# Reading an Interface Through Its Variants: A Minibinder Against a DUF3846 Protein

The target is the DUF3846 domain-containing protein from *Planctomonas* sp. JC2975.

Target sequence: MLNGMLVNTEGAMRSVQVDDRNAVTLRWSRQAALGCDYLNVVRMSDGIDCWVDDEGLYRGEFNPVLTVMTDRTRYTSPLLGSGLFLGRIAATGAMASLTGEQIATIWQWWLAASREVTNAPVAV

Starting binder sequence: MKIEDEYELKGLSPEELKKYLEKLLERLNGKKLSPKVKRQLGRIFDFAVFFNSSSMLIRFIQFFDRIAKRQ

Here is the predicted structure of the unmutated complex.
Amino acid sequence: MLNGMLVNTEGAMRSVQVDDRNAVTLRWSRQAALGCDYLNVVRMSDGIDCWVDDEGLYRGEFNPVLTVMTDRTRYTSPLLGSGLFLGRIAATGAMASLTGEQIATIWQWWLAASREVTNAPVAV
Amino acid sequence: MKIEDEYELKGLSPEELKKYLEKLLERLNGKKLSPKVKRQLGRIFDFAVFFNSSSMLIRFIQFFDRIAKRQ
Repeated sequence: MLNGMLVNTEGAMRSVQVDDRNAVTLRWSRQAALGCDYLNVVRMSDGIDCWVDDEGLYRGEFNPVLTVMTDRTRYTSPLLGSGLFLGRIAATGAMASLTGEQIATIWQWWLAASREVTNAPVAV
Repeated sequence: MKIEDEYELKGLSPEELKKYLEKLLERLNGKKLSPKVKRQLGRIFDFAVFFNSSSMLIRFIQFFDRIAKRQ
């Protein structure tokens, strides 16, 4: 099992587990967590990847919190549907459980994004 | 006026970027897209105006432009 974090379209974040028994179960478990047929990935910093529905425009709801969270990277397209955060081993590209430090980093991104989405970005 | 690359968009003010994004939204609303997709594009536009970030506006313009070119 891999330990990950999920951000839904309402902006709520929770811990999730992804079945990594083999390549097929790893794919199906991520698809099930996201409710999607095709996966795409947004590569974040700190060895963290954000998995998303590749068909999110057609199947999902706009996710403003997730979109702001990922604006910290070179990939800033609007995101629709849930986001699934997992670790990535730089040397191999393999998926891994989020470390405690990575979870803390994701929480910091989520808190900052949640404040920005709730507050007007132009303070008068 | 249609601006197709990031270099040209970087020269625009946030107000100009919002007007360009609005014109793209109007084009997409006239295209054969489902009501659900059009609603999400509207929500994305409203957020971009609210958030008012030039970098995000540019990337959202590029996103809308890609959808428009597919239609």

Everything below, structures and outcomes alike, was computed rather than measured: the verdicts are a model's predictions of binding, read from how it scored each interface.

## 1. R43K

The R43K variant's predicted grip on the target was about the same as before, so the starting design remained the running best. Binder residue 43 sits in helix 3, where R43 formed a salt bridge with the target's E61 and lay against the target's F62. K43 kept the salt bridge but lost the contact with F62. Lysine is also positively charged, which probably explains why the swap cost so little: the charge pairing with E61 survived.

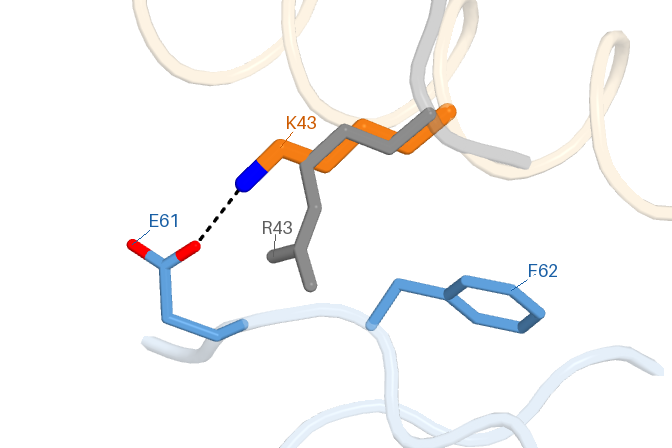
The R43K change beside the target's E61 and F62, with the old side chain in gray, the new one in orange and the target's residues in blue. In every panel, a dashed line is a polar contact in that particular model; some don't hold up in repeat predictions, and the text doesn't count them.

## 2. R59Y/F60N/F63A

From what the model said, R59Y/F60N/F63A likely diminished binding, and by a large margin; the starting design stayed the running best. All three positions are in helix 4. R59 had hydrogen-bonded to the backbone of the target's R74, F60 had packed against T67 and P78, and F63 had covered S77 and P78. The model could not place the variant dependably, so its new contacts cannot be read. Losing two aromatic side chains from a partly greasy surface may well have contributed, but the three changes came together and none can be blamed alone.

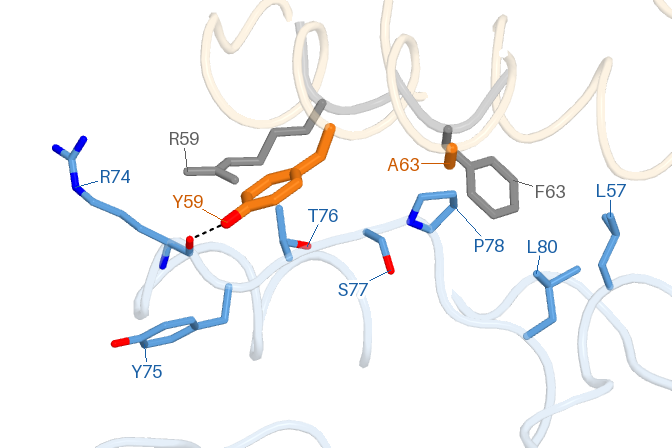
The R59Y and F63A changes near the target's R74, T76, S77 and P78.

## 3. V37L

Consider V37L. Relative to the running best, still the starting design, this binder's predicted affinity for the target was lowered, and the change was dropped. V37 lies in helix 3 and packed against the target's L57 and Y58. L37 touched the same two residues, so the local contacts do not explain the drop. Elsewhere, the binder's R59 lost its hydrogen bond to the backbone of R74. One possible reading is that the larger leucine fitted this spot less comfortably, even though it is just as greasy.

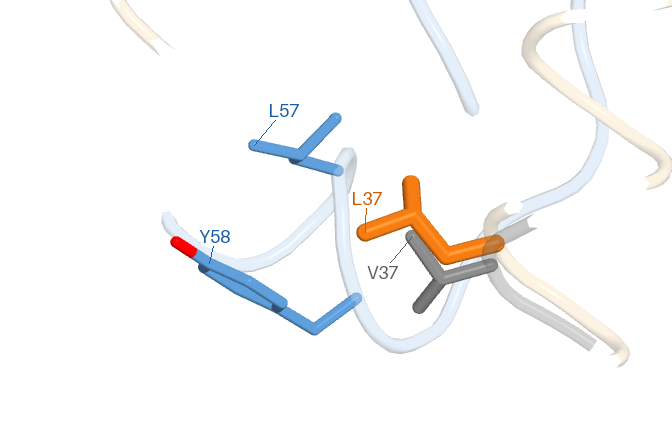
The V37L change against the target's L57 and Y58.

## 4. R43E/I44V/R66F

As a result of R43E/I44V/R66F, predicted affinity toward the target was lost, heavily, and the starting design remained the running best. In helix 3, R43E replaced the partner of the target's E61 with a second negative charge, while V44 still packed on F62 and P78 but no longer reached L80. In helix 4, R66 had hydrogen-bonded to S77; F66 made no lasting contact. The binder's R59 also lost its bond to the backbone of R74. Repulsion between E43 and E61 is a likely contributor, though the variant does not separate it from the other two changes.

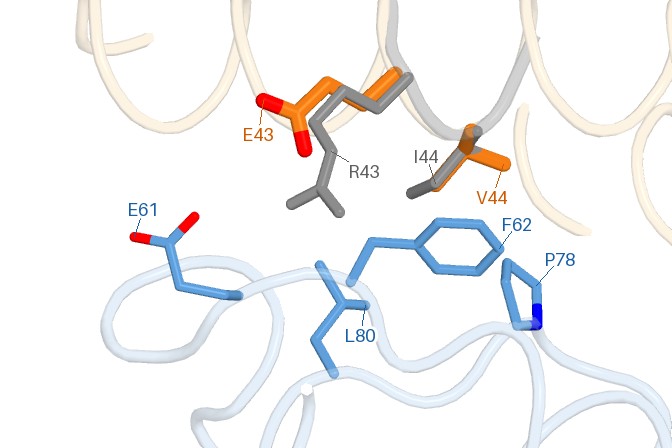
The R43E and I44V changes near the target's E61, F62, P78 and L80.

## 5. S53K

Note: S53K was expected to strengthen the complex with the target, and it became the new running best. Residue 53 lies in the loop between helices 3 and 4, where S53 had no lasting contact with the target. K53 formed a salt bridge with the target's D71. The binder's Q40 lost its hydrogen bond to E61 in the same model, yet the overall prediction still improved. The simplest inference is that a positive charge suited this place beside an acidic residue.

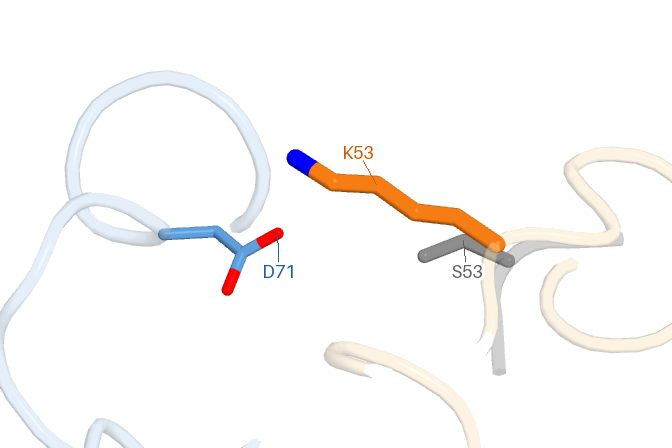
The S53K change facing the target's D71.

## 6. M56I

Binding with M56I was predicted to worsen, so the S53K design was kept as the running best. Residue 56 is near the start of helix 4, and M56 packed against the target's D71. I56 did the same, so the direct contact offers no explanation. The one recorded loss was elsewhere: the binder's R43 no longer packed on F62. Isoleucine is greasy like methionine but shorter and branched, so shape may have mattered here; the contacts do not settle it.

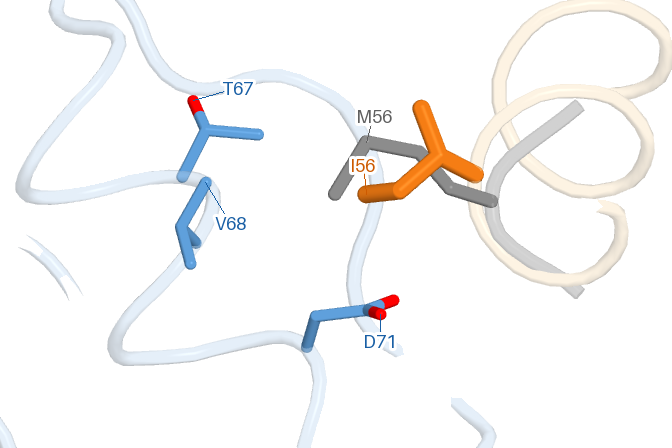
The M56I change near the target's T67, V68 and D71.

## 7. V37A/F50T/Q62E

The V37A/F50T/Q62E variant's predicted grip on the target was far looser than before, and the S53K design stayed the running best. In helix 3, V37 had packed on L57 and Y58, and F50 on N119, A120 and P121. A37 and T50 kept only slight contact with parts of those patches. Q62, in helix 4, had no lasting contact, and neither did E62. The whole binder shifted, bringing its L25, N29 and L33 against the target while F47, F51 and M56 lost contacts. Shrinking two greasy side chains probably loosened helix 3, but their shares cannot be separated.

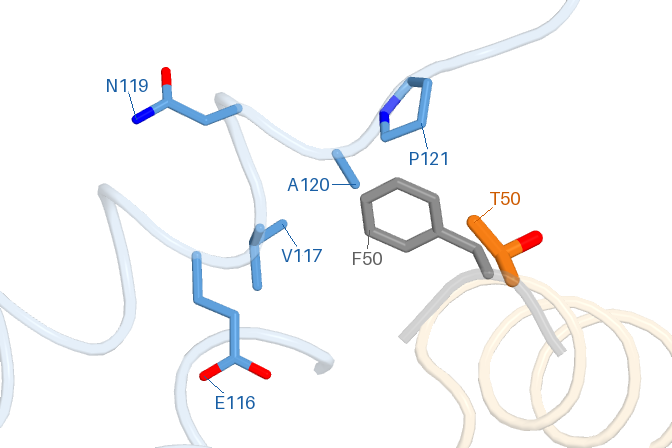
The F50T change near the target's N119, A120 and P121.

## 8. G30K

From what the model said, G30K likely had no real effect on binding, and the running best was unchanged. Residue 30 is at the end of helix 2, away from the target. Neither G30 nor K30 made a lasting contact, and no other contact changed. With nothing nearby to attract or repel it, the added positive charge apparently had little to act on.

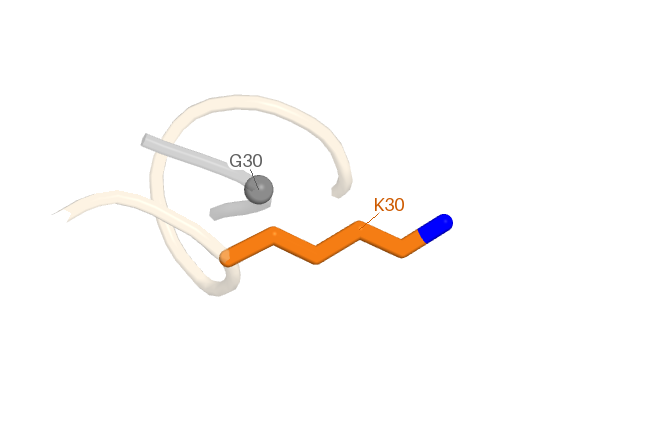
The G30K change, with no target residue close enough to be drawn.

## 9. K36H/R43K/R59H

Consider K36H/R43K/R59H. Relative to the running best, this binder's predicted affinity for the target was raised, and all three changes were carried forward alongside S53K. In helix 3, K36 had packed against the target's R59 and hydrogen-bonded to the backbone of G60; H36 kept that bond and packed on Y58 instead. K43 preserved both the salt bridge with E61 and the contact with F62. In helix 4, R59 had bonded to the backbone of R74, whereas H59 hydrogen-bonded to T76 while still packing on it. The binder's Q40 regained its bond to E61, and R66 lost its bond to S77.

R43K had made little difference on the starting design, which hints that the gain lay in the histidines or in the combination. A ring against the ring of Y58 is a plausible help, but no variant isolated it.

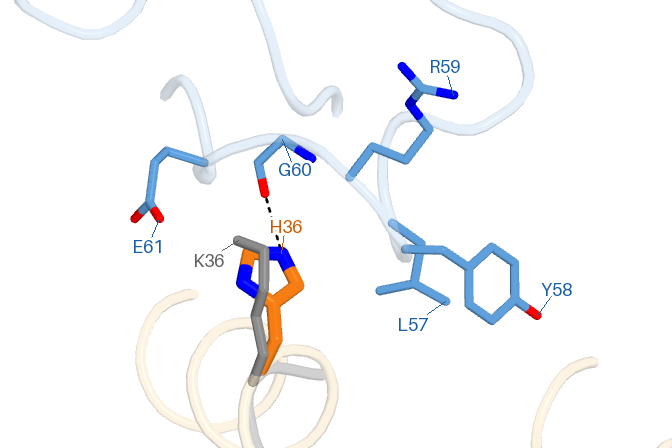
The K36H change near the target's Y58, R59 and G60.

## 10. V37W/F50L/F51N

As a result of V37W/F50L/F51N, predicted affinity toward the target was lost, by a wide margin, and the running best did not change. All three residues are in helix 3: V37 packed on L57 and Y58, F50 on A120 and P121, and F51 on V68 and E116. The variant had no dependable placement, so what the new side chains did is unknown. A bulky tryptophan at 37 and a polar asparagine in place of F51 are both plausible sources of trouble, but they were not tested apart.

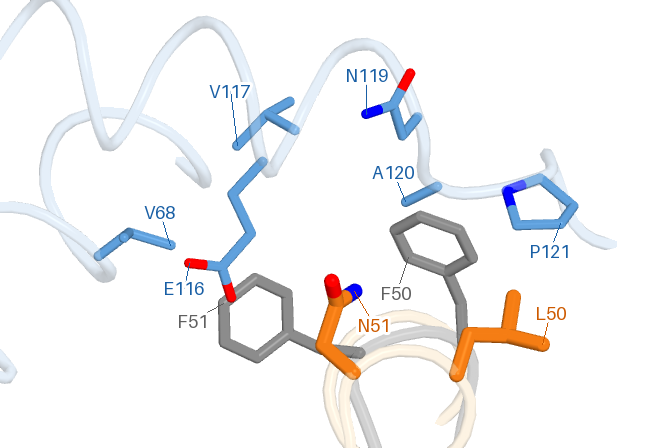
The F50L and F51N changes near the target's V68, E116, A120 and P121.

## 11. F50A

Note: F50A was expected to weaken the complex with the target, so F50 was retained in the running best. This variant tested helix 3's F50 by itself. The phenylalanine had packed on A120 and P121; A50 merely grazed P121. Neighboring contacts rearranged too: F47 lost V117, F51 exchanged V68 for V117, and M56 exchanged D71 for P78, while L25 reached the target's L57. The likely reason for the drop is that alanine was too small to fill the space the aromatic ring had occupied.

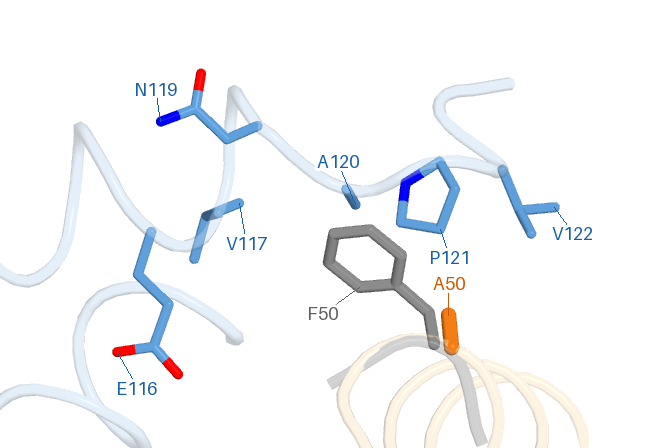
The F50A change near the target's V117, A120 and P121.

## 12. V37G/F47L/R70Y

Binding with V37G/F47L/R70Y was predicted to worsen greatly, and the running best stood. In helix 3, G37 only brushed L57, whereas V37 had packed on both L57 and Y58. L47 still covered F62 and P64 but lost V68 and V117, which F47 had reached. In helix 4, R70 had hydrogen-bonded to the target's Y58; Y70 made no lasting contact. H36 also lost Y58. Less greasy coverage from helix 3 is a reasonable explanation, though the loss cannot be divided among the changes.

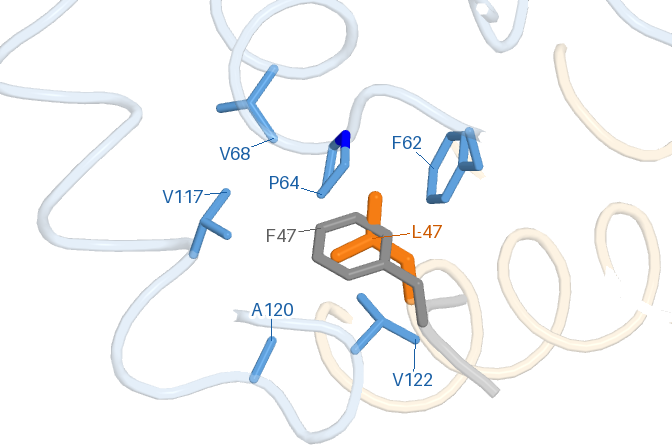
The F47L change near the target's F62, P64, V68 and V117.

## 13. H36M/M56N/R70V

The H36M/M56N/R70V variant's predicted grip on the target was far looser than before, and the running best was kept. H36, in helix 3, had packed on Y58 and bonded to the backbone of G60; M36 made only faint contact there. In helix 4, N56 gained hydrogen bonds to D71 and T76 and to the backbone of T73, Y75 and T76, while V70 lost R70's bond to Y58. The binder had moved, and K53 no longer paired with D71. New hydrogen bonds evidently did not guarantee a better prediction; here they may not have repaid the contacts lost elsewhere.

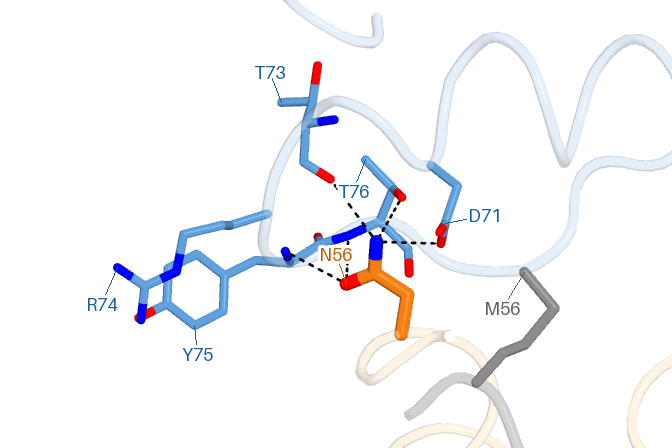
The M56N change near the target's D71, T73, Y75 and T76, with the old binder laid onto the new pose.

## 14. Q40H/F63Y/R66N

From what the model said, Q40H/F63Y/R66N likely diminished binding severely, leaving the running best in place. In helix 3, H40 kept every contact Q40 had made with E61, F62 and L80. In helix 4, Y63 lost F63's packing on L57 and P78, and N66 lost what little contact R66 had with S77. The pose shifted, and K43 lost its salt bridge with E61. The vanished contact at 63 suggests that tyrosine's added polarity was unwelcome there, but the shared shift keeps this tentative.

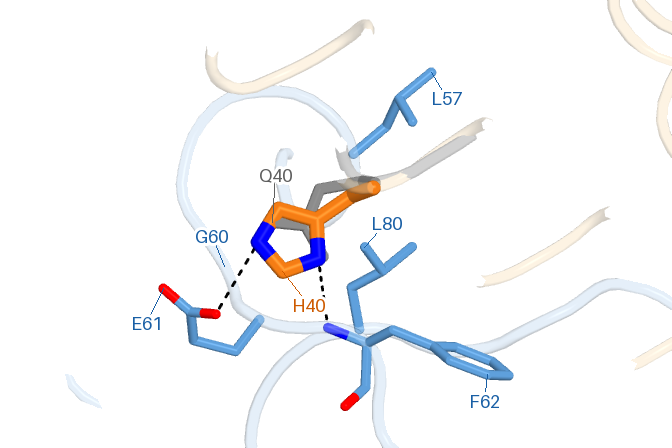
The Q40H change near the target's E61, F62 and L80.

## 15. K10E

Consider K10E. Relative to the running best, this binder's predicted affinity for the target was neither clearly raised nor lowered, so the change was not carried forward. Residue 10, in helix 1, made no lasting contact as lysine or as glutamate. H59 gained a hydrogen bond to the backbone of R74 and packed on that residue, yet the prediction barely moved. Reversing a charge this far from the target seems to have mattered little.

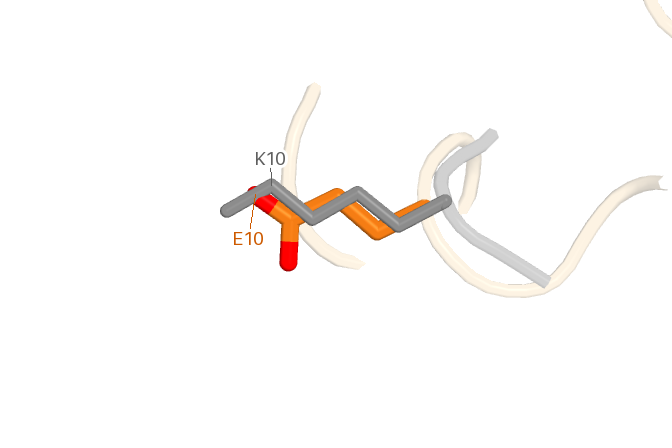
The K10E change, with no target residue close enough to be drawn.

## 16. F60Y

As a result of F60Y, predicted affinity toward the target was lost, and the drop was large for a single change. F60, in helix 4, had packed on T67 and P78; Y60 kept only P78. F47 lost V117, F51 lost V68, and M56 swapped D71 for P78, while L41 reached the target's L57. Tyrosine keeps the aromatic ring but adds a polar hydroxyl, which probably suited this contact poorly.

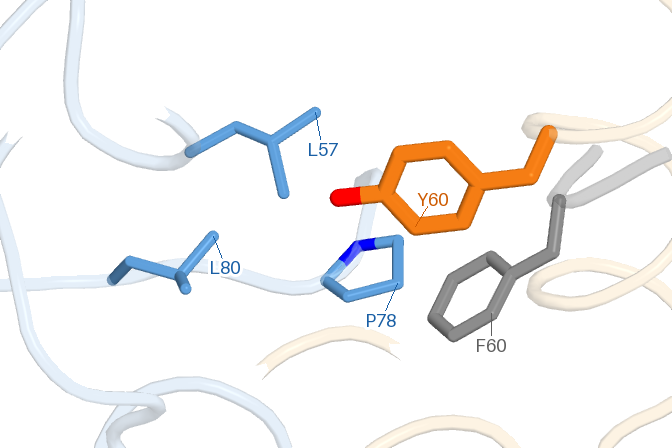
The F60Y change near the target's L57, P78 and L80, with the old binder laid onto the new pose.

## The final design

The overall best was the running best set by K36H/R43K/R59H on top of S53K. It was predicted to bind better than the starting design, with a confidently modelled interface.

Final binder sequence: MKIEDEYELKGLSPEELKKYLEKLLERLNGKKLSPHVKRQLGKIFDFAVFFNKSSMLIHFIQFFDRIAKRQ

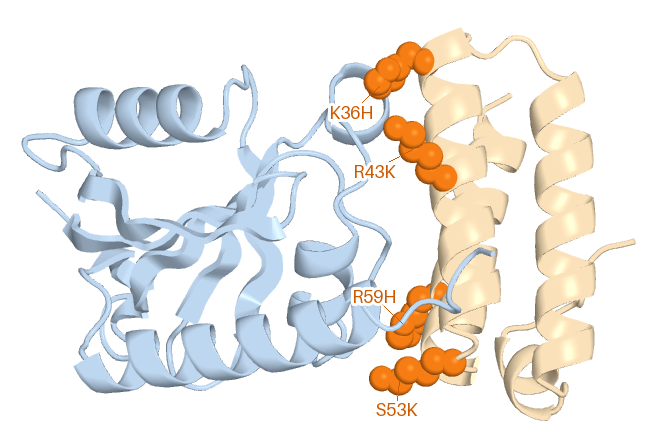
The whole final complex, with the target in pale blue, the binder in pale orange and the side chains that differ from the start as orange spheres.

## What this target wants from a binder

The predictions favor a greasy face on helices 3 and 4, framed by a few well-placed charged and polar groups. Phenylalanine is best supported at 50 and 60, where F50A and F60Y each lowered the prediction alone. Phenylalanine at 47, 51 and 63 and isoleucine at 44 also make greasy contacts, but their replacements were tested only in combinations. Position 37 favors valine: leucine alone did worse, and alanine, glycine and tryptophan all appeared in poor combinations. Position 56 favors methionine over isoleucine.

Around that face, the target's acidic residues call for positive charge: lysine at 53 for D71, and lysine or arginine at 43 for E61. Glutamine at 40 bonds to E61 and the backbone of F62. Histidines at 36 and 59 belong to the best design, though their separate worth is unknown. Arginine at 70 bonds to Y58, and both variants that lost it did poorly alongside other changes.

What to avoid, on this evidence, is trimming or adding polarity to the greasy face, and probably placing negative charge near E61. Positions 10 and 30, far from the target, tolerated a change of charge but offered no clear gain.